The target is Fork head transcription factor 1 from Spirotrichea, possibly a single domain of it.

Target sequence: MVDKKNSTLDRGEEAYAKLVSENFRVFYMTELEVEIGREKKDNDPKYFCLAETGTLSKQHAKIFWDKDQNDFFIKNLSKNKIHVDFQELTNEKPPMRLKNMCPILMAKIKLYFLLPQDK

Starting binder sequence: NSSSALDKNGGLRKIRRFDKLDLVIVLLLQIEYAVKMGEDSDEAEEAFIKFVFDNATIEEIKEYKKIALDEGADPEIAKKMFDKALKLKKQQ

Modelled complex:
Amino acid sequence: MVDKKNSTLDRGEEAYAKLVSENFRVFYMTELEVEIGREKKDNDPKYFCLAETGTLSKQHAKIFWDKDQNDFFIKNLSKNKIHVDFQELTNEKPPMRLKNMCPILMAKIKLYFLLPQDK
Amino acid sequence: NSSSALDKNGGLRKIRRFDKLDLVIVLLLQIEYAVKMGEDSDEAEEAFIKFVFDNATIEEIKEYKKIALDEGADPEIAKKMFDKALKLKKQQ
Repeated sequence: MVDKKNSTLDRGEEAYAKLVSENFRVFYMTELEVEIGREKKDNDPKYFCLAETGTLSKQHAKIFWDKDQNDFFIKNLSKNKIHVDFQELTNEKPPMRLKNMCPILMAKIKLYFLLPQDK
Repeated sequence: NSSSALDKNGGLRKIRRFDKLDLVIVLLLQIEYAVKMGEDSDEAEEAFIKFVFDNATIEEIKEYKKIALDEGADPEIAKKMFDKALKLKKQQ
């Protein structure tokens, strides 16, 4: 279940997006550029430690806002392939657009990218 | 698209914390992932039903179904799962 200690919004902050893992860990993207990897970092808003496993690189992927295209994109920074919306992404390919509810698979871990929803 | 990153004025939208709907959506997406990969979806389906039954009213379930479909959830899976939860809730 979602755990209060994993929420950057406990201080009343708002986020541009969130990443939710298959075991319901939540990372709130309060910055427009976030790296994903295996390093344990305390309270770094630009870094999401997805897991402390050797199958993740220290800099495995990067999610960023592209102001020219007005959308979030993801780039693979690792030598291992990832999947974005069930399509393979290698580090030689250009960044892929992230749409709402997009599944991301890296190092056998599933993530879901969530944008704000109308309510 | 109602889920776009920008508001009408071209500014970036911000998320307020809305954990119940987000959890329902992720639970639904776990079912979609299993089905898409040809995997057994029973555990994911049970988790969805349990969470929704325990945590949402009939009116909330109807609202969440509409939002999920509007946001682009798989319509066959969303209708199946939300309608199953509604049926169980009405038998309560």

All structures and outcomes below are computed predictions, plausible but untested by experiment.

## Step 1: E60->D

The way I see it, E60->D is a non-event for predicted binding. Binder position 60, in helix 3, makes no lasting contact with the target as either residue. The mutation shortens the side chain and keeps its charge, so the target probably sees little difference. The starting design remains the current lead.

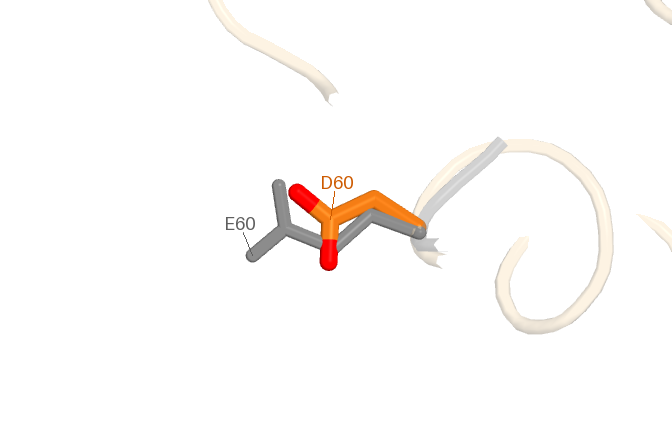
Binder E60->D, with the old side chain gray and the new one orange; target residues, blue in the close-ups, are too distant to appear here. Here and below, any dashes link polar atoms that lie close in one sampled model; the text goes by what most predictions agree on, which may be fewer bonds.

## Step 2: L29->S

For the binder carrying L29->S, predicted association with the target is strongly disfavored relative to the current lead. Binder L29, in helix 1, rests against target M101 and Y112. With serine there, the binder cannot be placed reliably on the target. A small polar side chain presumably fails to cover this greasy patch as leucine does. L29 stays.

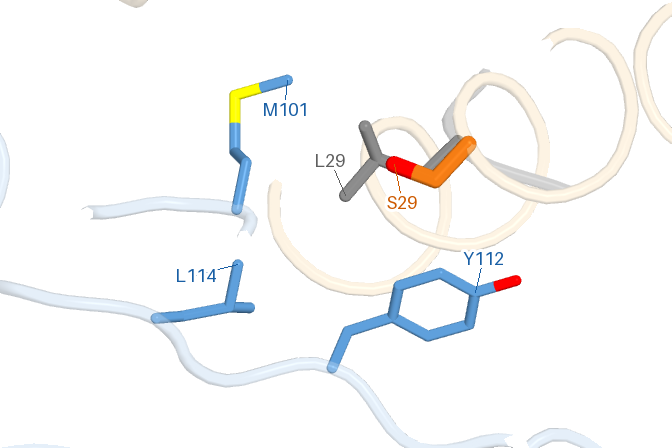
Binder L29->S beside target M101, Y112 and L114.

## Step 3: F51->Y

Comment on F51->Y: seems to help binding in the model. The mutation adds a hydroxyl to an aromatic ring in binder helix 2, but neither residue holds a steady contact with the target. Elsewhere, binder F18 gains packing against target K18. The effect may be indirect, and the contacts at position 51 do not explain it. F51->Y is carried forward in the current lead.

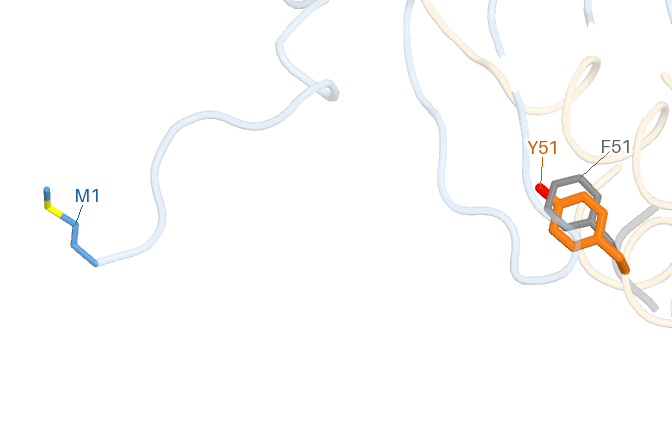
Binder F51->Y with target M1.

## Step 4: L12->I

Predicted binding with L12->I holds. In this binder loop, both isomers lie against target Y16, L32 and W65, which suggests that the hydrophobic patch accepts either branching pattern. Elsewhere, binder E71 gains packing with target M101, while binder A5 loses target F72 and binder F18 loses target K18 and V26. The current lead keeps L12.

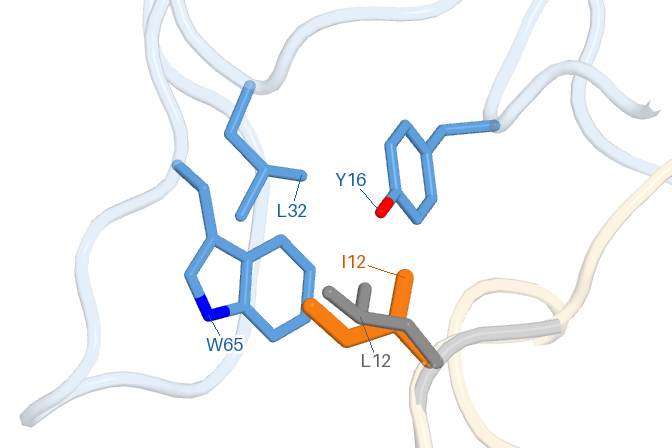
Binder L12->I among target Y16, L32 and W65.

## Step 5: F18->L

For binding to the target, F18->L is predicted to be harmful. Binder F18, in strand 1, spreads across target K18, V20, V26 and Y28, with a backbone hydrogen bond to Y28. Leucine only grazes K18 and Y28, probably because it lacks the reach and flat face of the ring. A new salt bridge from binder E39 to target K110 appears, but binder D22 loses its hydrogen bond to target Q117. F18 stays.

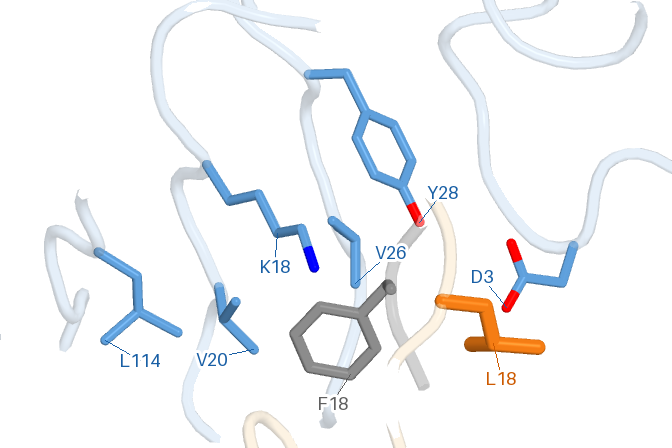
Binder F18->L with target residues including K18, V20, V26 and Y28.

## Step 6: D22->F

Swapped into the current lead, D22->F impairs modelled binding. Binder D22, in helix 1, forms a salt bridge with target K18 and a hydrogen bond with target Q117. Phenylalanine touches target K18 and L114, but its side chain can make neither polar bond. Binder F18 also loses part of its hold on the target. The added nonpolar contact appears to be poor compensation, and D22 stays.

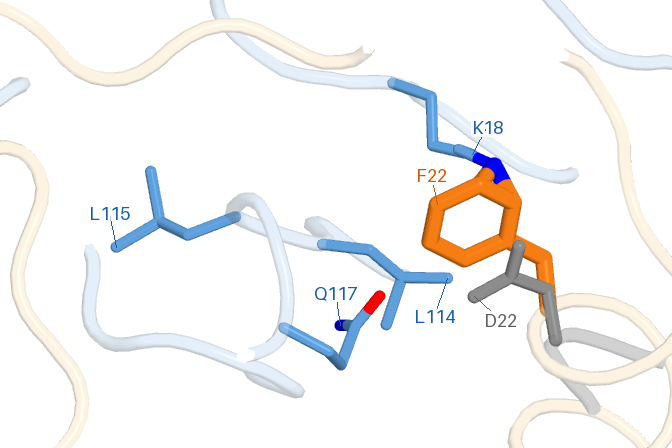
Binder D22->F near target K18, L114, L115 and Q117.

## Step 7: R17->M + L29->N

The way I see it, R17->M + L29->N is a large loss for predicted binding. Binder R17, in strand 1, only brushes target L9, K18 and Y28, whereas binder L29 covers target M101 and Y112. The double mutant has no dependable bound arrangement. A polar amide at position 29 is the likelier culprit, given step 2, but the mutations are not tested separately. Neither is kept.

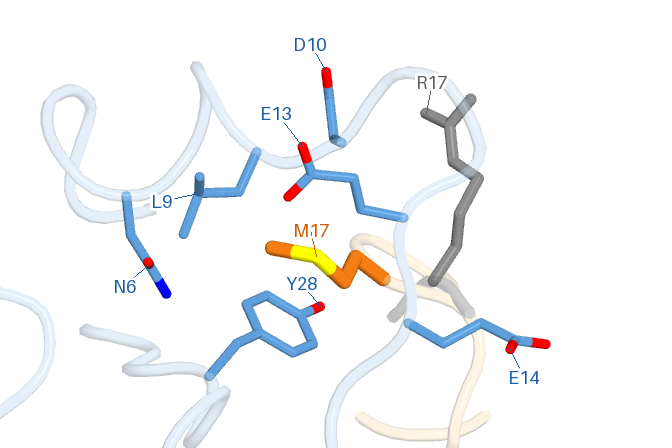
Binder R17->M with target residues including L9, E13, E14 and Y28.

## Step 8: L29->V

For the binder carrying L29->V, computed association is far less favorable than for the current lead. Valine still touches target M101 and Y112, but neighboring binder Q30 loses its packing with target E22 and its hydrogen bond to target Y112. Binder E71 also loses a hydrogen bond to the backbone of target D118. Hydrophobicity alone seems insufficient here: leucine's length and shape may seat helix 1 in a way the shorter, beta-branched valine cannot. L29 stays.

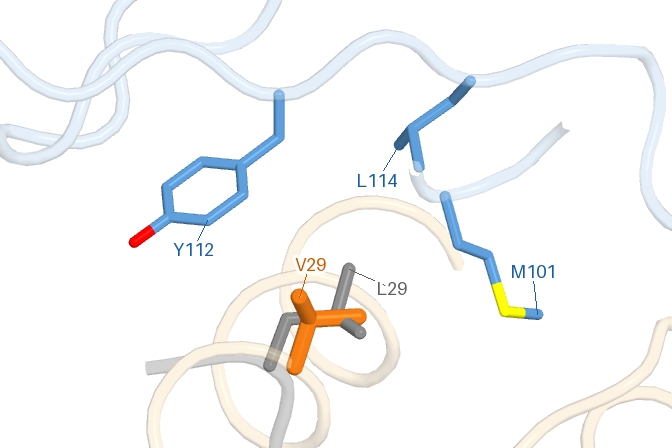
Binder L29->V beside target M101, Y112 and L114.

## Step 9: I25->E + L29->Y

Comment on I25->E + L29->Y: seems to hurt predicted binding badly. Binder I25 and L29, a turn apart in helix 1, both lean on target M101, and L29 also meets target Y112. No trustworthy placement emerges for the mutant. Glutamate brings a charge to a nonpolar contact and tyrosine may be too bulky, so either or both could be responsible. Both are dropped.

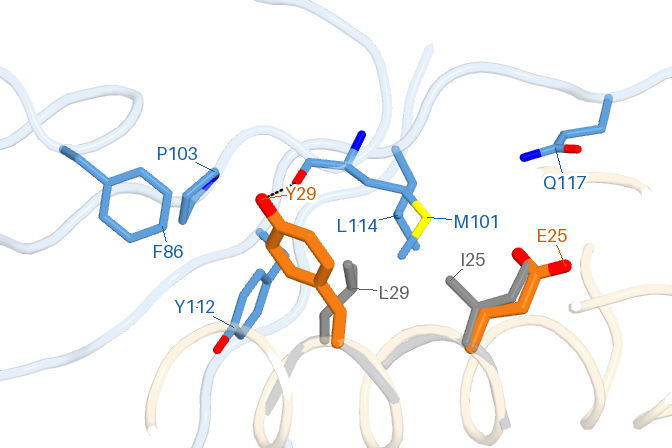
Binder I25->E + L29->Y with target residues including F86, M101, P103 and Y112.

## Step 10: V26->I

Modelled binding with V26->I worsens. Binder V26, in helix 1, nestles among target V20, F24 and Y112. Isoleucine keeps these partners and reaches target L114 too, yet binder Q30 loses its hydrogen bond to target Y112. The extra carbon may crowd an already filled site and nudge the helix out of position. The current lead keeps V26.

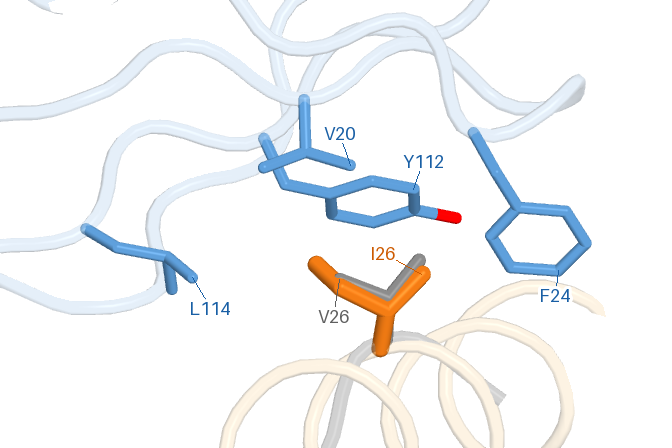
Binder V26->I among target V20, F24, Y112 and L114.

## Step 11: D22->E

For binding to the target, D22->E is computed to be harmful. Glutamate preserves the packing and salt bridge with target K18, but the hydrogen bond to target Q117 gives way to simple contact. The shorter aspartate probably positions its carboxylate better between these partners, so charge alone does not seem to define this site. D22 stays.

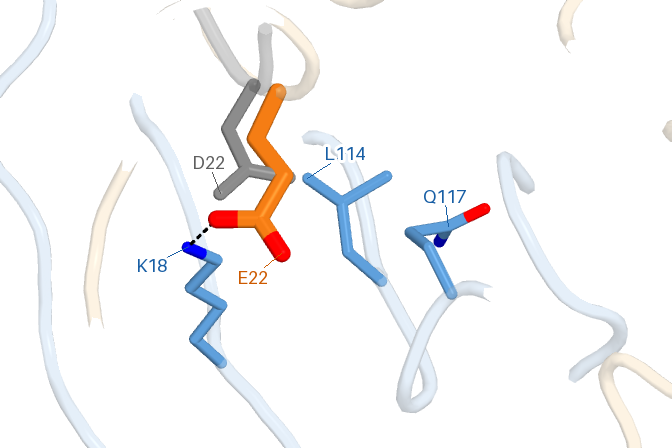
Binder D22->E near target K18, L114 and Q117.

## Step 12: L23->Y

Swapped into the current lead, L23->Y boosts predicted binding. This helix 1 position faces target F24 before and after, and an aromatic ring may match that phenylalanine better than leucine does. Binder R16 also trades its packing and salt bridge with target E14 for a backbone hydrogen bond to target K18, so the benefit may not be purely local. L23->Y joins F51->Y in the current lead.

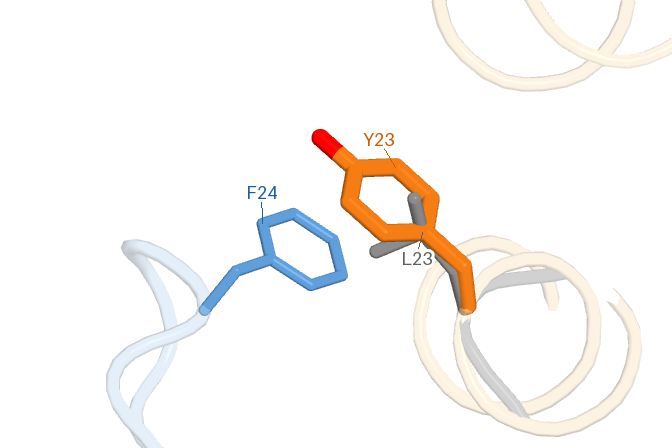
Binder L23->Y next to target F24.

## Step 13: R17->F + Y33->W

The way I see it, R17->F + Y33->W is a large gain for predicted binding. In the current lead, binder R17 in strand 1 forms a salt bridge with target E13. F17 instead lies against target A15, A17, K18, Y28, L114, L115 and P116, while its backbone hydrogen-bonds to the backbones of target G12 and E13. Burying the ring on this largely nonpolar surface may anchor the strand pairing.

In helix 1, binder W33 keeps the tyrosine's contacts with target F86, P103 and K110 and adds I104, L105 and Y112, as might be expected of a larger ring on a broad hydrophobic patch. The binder also shifts on the target: its L12 gains target F72, while its I15 gives up target A17 and K18. Neither mutation can be credited alone, and both enter the current lead.

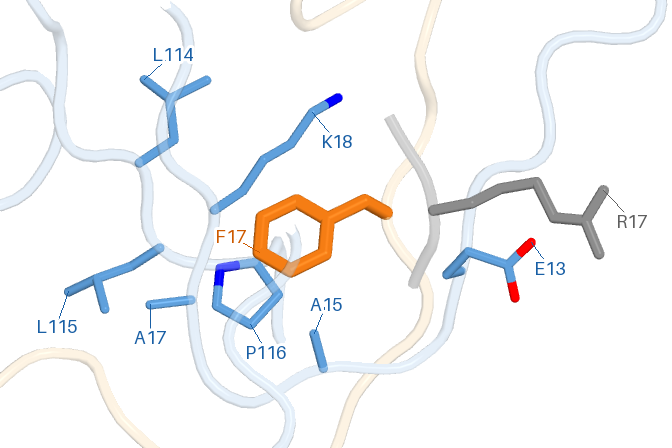
Binder R17->F, with the old binder superimposed on the new pose, among target E13, A15, A17, K18, L114, L115 and P116.

## Step 14: L12->F + D22->R

For the binder carrying L12->F + D22->R, modelled association is disfavored relative to the current lead. In the binder loop, F12 keeps target L32 and W65 but loses Y16 and F72. In helix 1, R22 still touches target L114 and gains a hydrogen bond to the backbone of target L115, but forfeits the salt bridge with target K18. The bridge from binder R13 to target D118 goes too. Poor ring fit, charge reversal or both may be at fault, and neither mutation is kept.

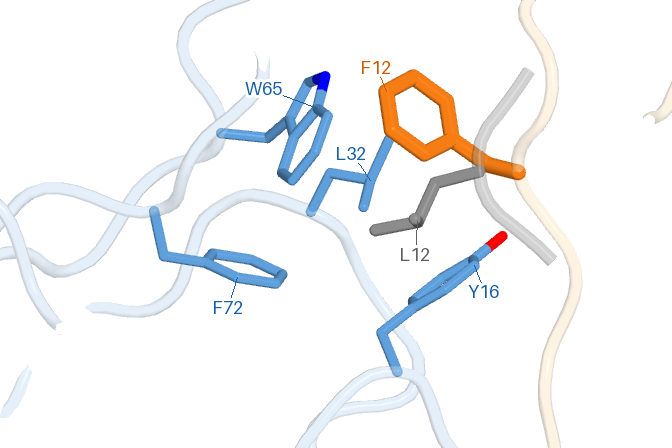
Binder L12->F among target Y16, L32, W65 and F72.

## Step 15: K14->L + I15->W

Comment on K14->L + I15->W: seems to hurt computed binding severely. Binder loop residue K14 lies along target E14, A15, Y16 and T30, of which leucine retains only E14 and Y16. In strand 1, W15 keeps the backbone pairing with target A15 and the contact with P116, adds E14, K18 and L115, and loses D118.

The binder shifts, and its R16 loses a hydrogen bond to target G12 and a salt bridge with target E14. Tryptophan may intrude on the surface that binder F17 uses, though its effect cannot be separated from that of the leucine. Both are dropped.

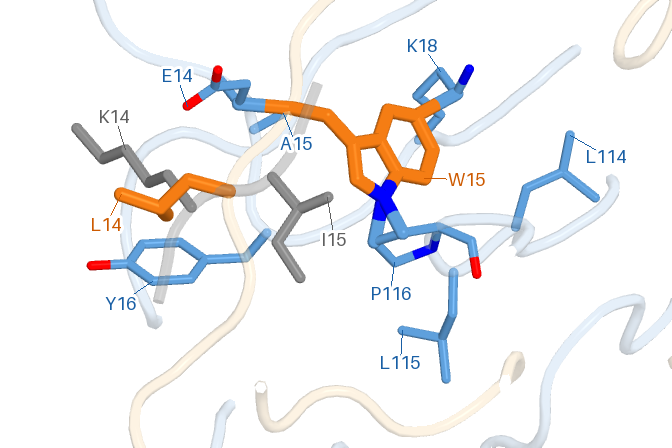
Binder K14->L + I15->W with target residues including E14, A15, Y16, K18, L115 and P116.

## Step 16: E39->D

Predicted binding with E39->D holds. Binder E39, in a loop, makes only glancing contact with target K110, and the shorter aspartate has no persistent partner. That peripheral contact apparently contributes little. The current lead keeps E39.

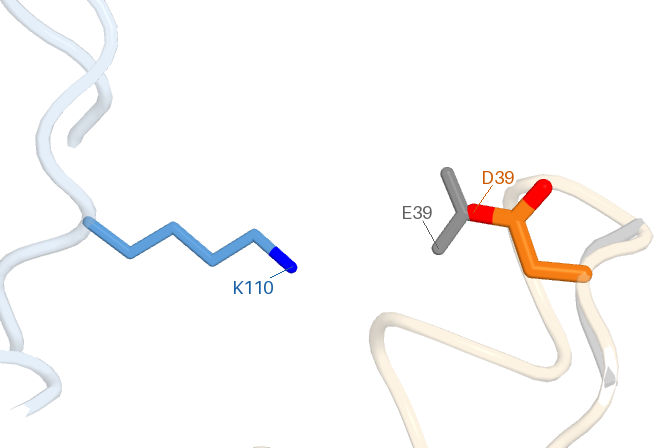
Binder E39->D with target K110.

## Step 17: A68->G

For binding to the target, A68->G is expected to be inconsequential. Binder A68, in helix 3, just skims target M101, and glycine makes no lasting contact. The methyl group seems to add little to the interface. The mutation is not carried forward.

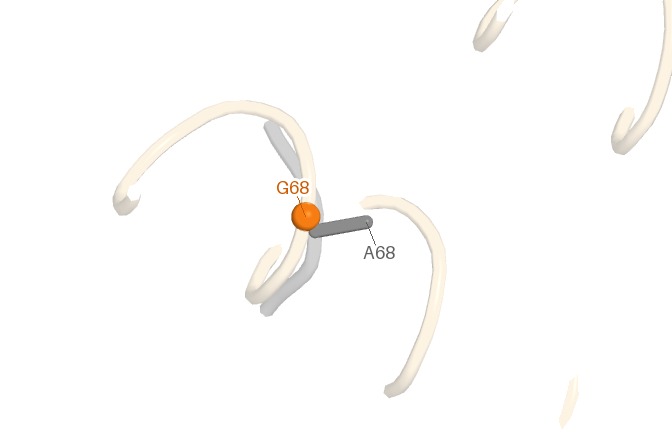
Binder A68->G, with no target residue near enough to draw.

## Final design

The best design carries R17->F + L23->Y + Y33->W + F51->Y. It is predicted to bind far better than the start, with a confidently modelled interface.

Final binder sequence: NSSSALDKNGGLRKIRFFDKLDYVIVLLLQIEWAVKMGEDSDEAEEAFIKYVFDNATIEEIKEYKKIALDEGADPEIAKKMFDKALKLKKQQ

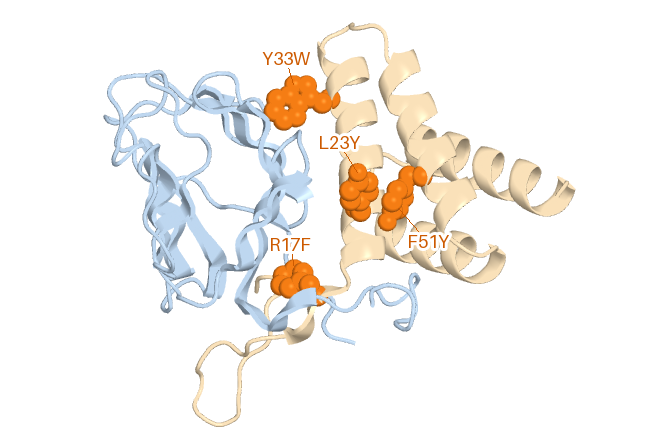
The whole final complex, with the target pale blue, the binder pale orange and the side chains that differ from the start as orange spheres.

## What this target wants

The predictions favor a closely fitted hydrophobic face on binder helix 1. Its center prefers leucine at 29, against target M101 and Y112, and valine at 26, against target V20, F24 and Y112. Aromatics suit the flanks: tyrosine at 23 beside target F24, and tryptophan at 33 over the patch around target F86 and P103. Aspartate is favored at 22, opposite target K18, and the hydrogen bond from binder Q30 to target Y112 appears worth preserving.

Along binder strand 1, the predictions favor backbone pairing with target G12, E13 and A15, and phenylalanine at 17, whose benefit is seen only together with W33. Phenylalanine also beats leucine at 18, although that comparison predates the shift in step 13. In the preceding loop, leucine or isoleucine at 12 suits target Y16, L32 and W65. Binder Y51 is favored for reasons the contacts leave unclear, while the small changes at 39, 60 and 68 make little difference.

The predictions argue against shorter or polar residues at binder position 29, extra bulk at 26, and lengthening or removing the acid at 22. They also disfavor the pairs I25->E + L29->Y, L12->F + D22->R and K14->L + I15->W. A side chain that touches more of the target can still lower predicted binding, as seen where nearby polar bonds are lost along the way.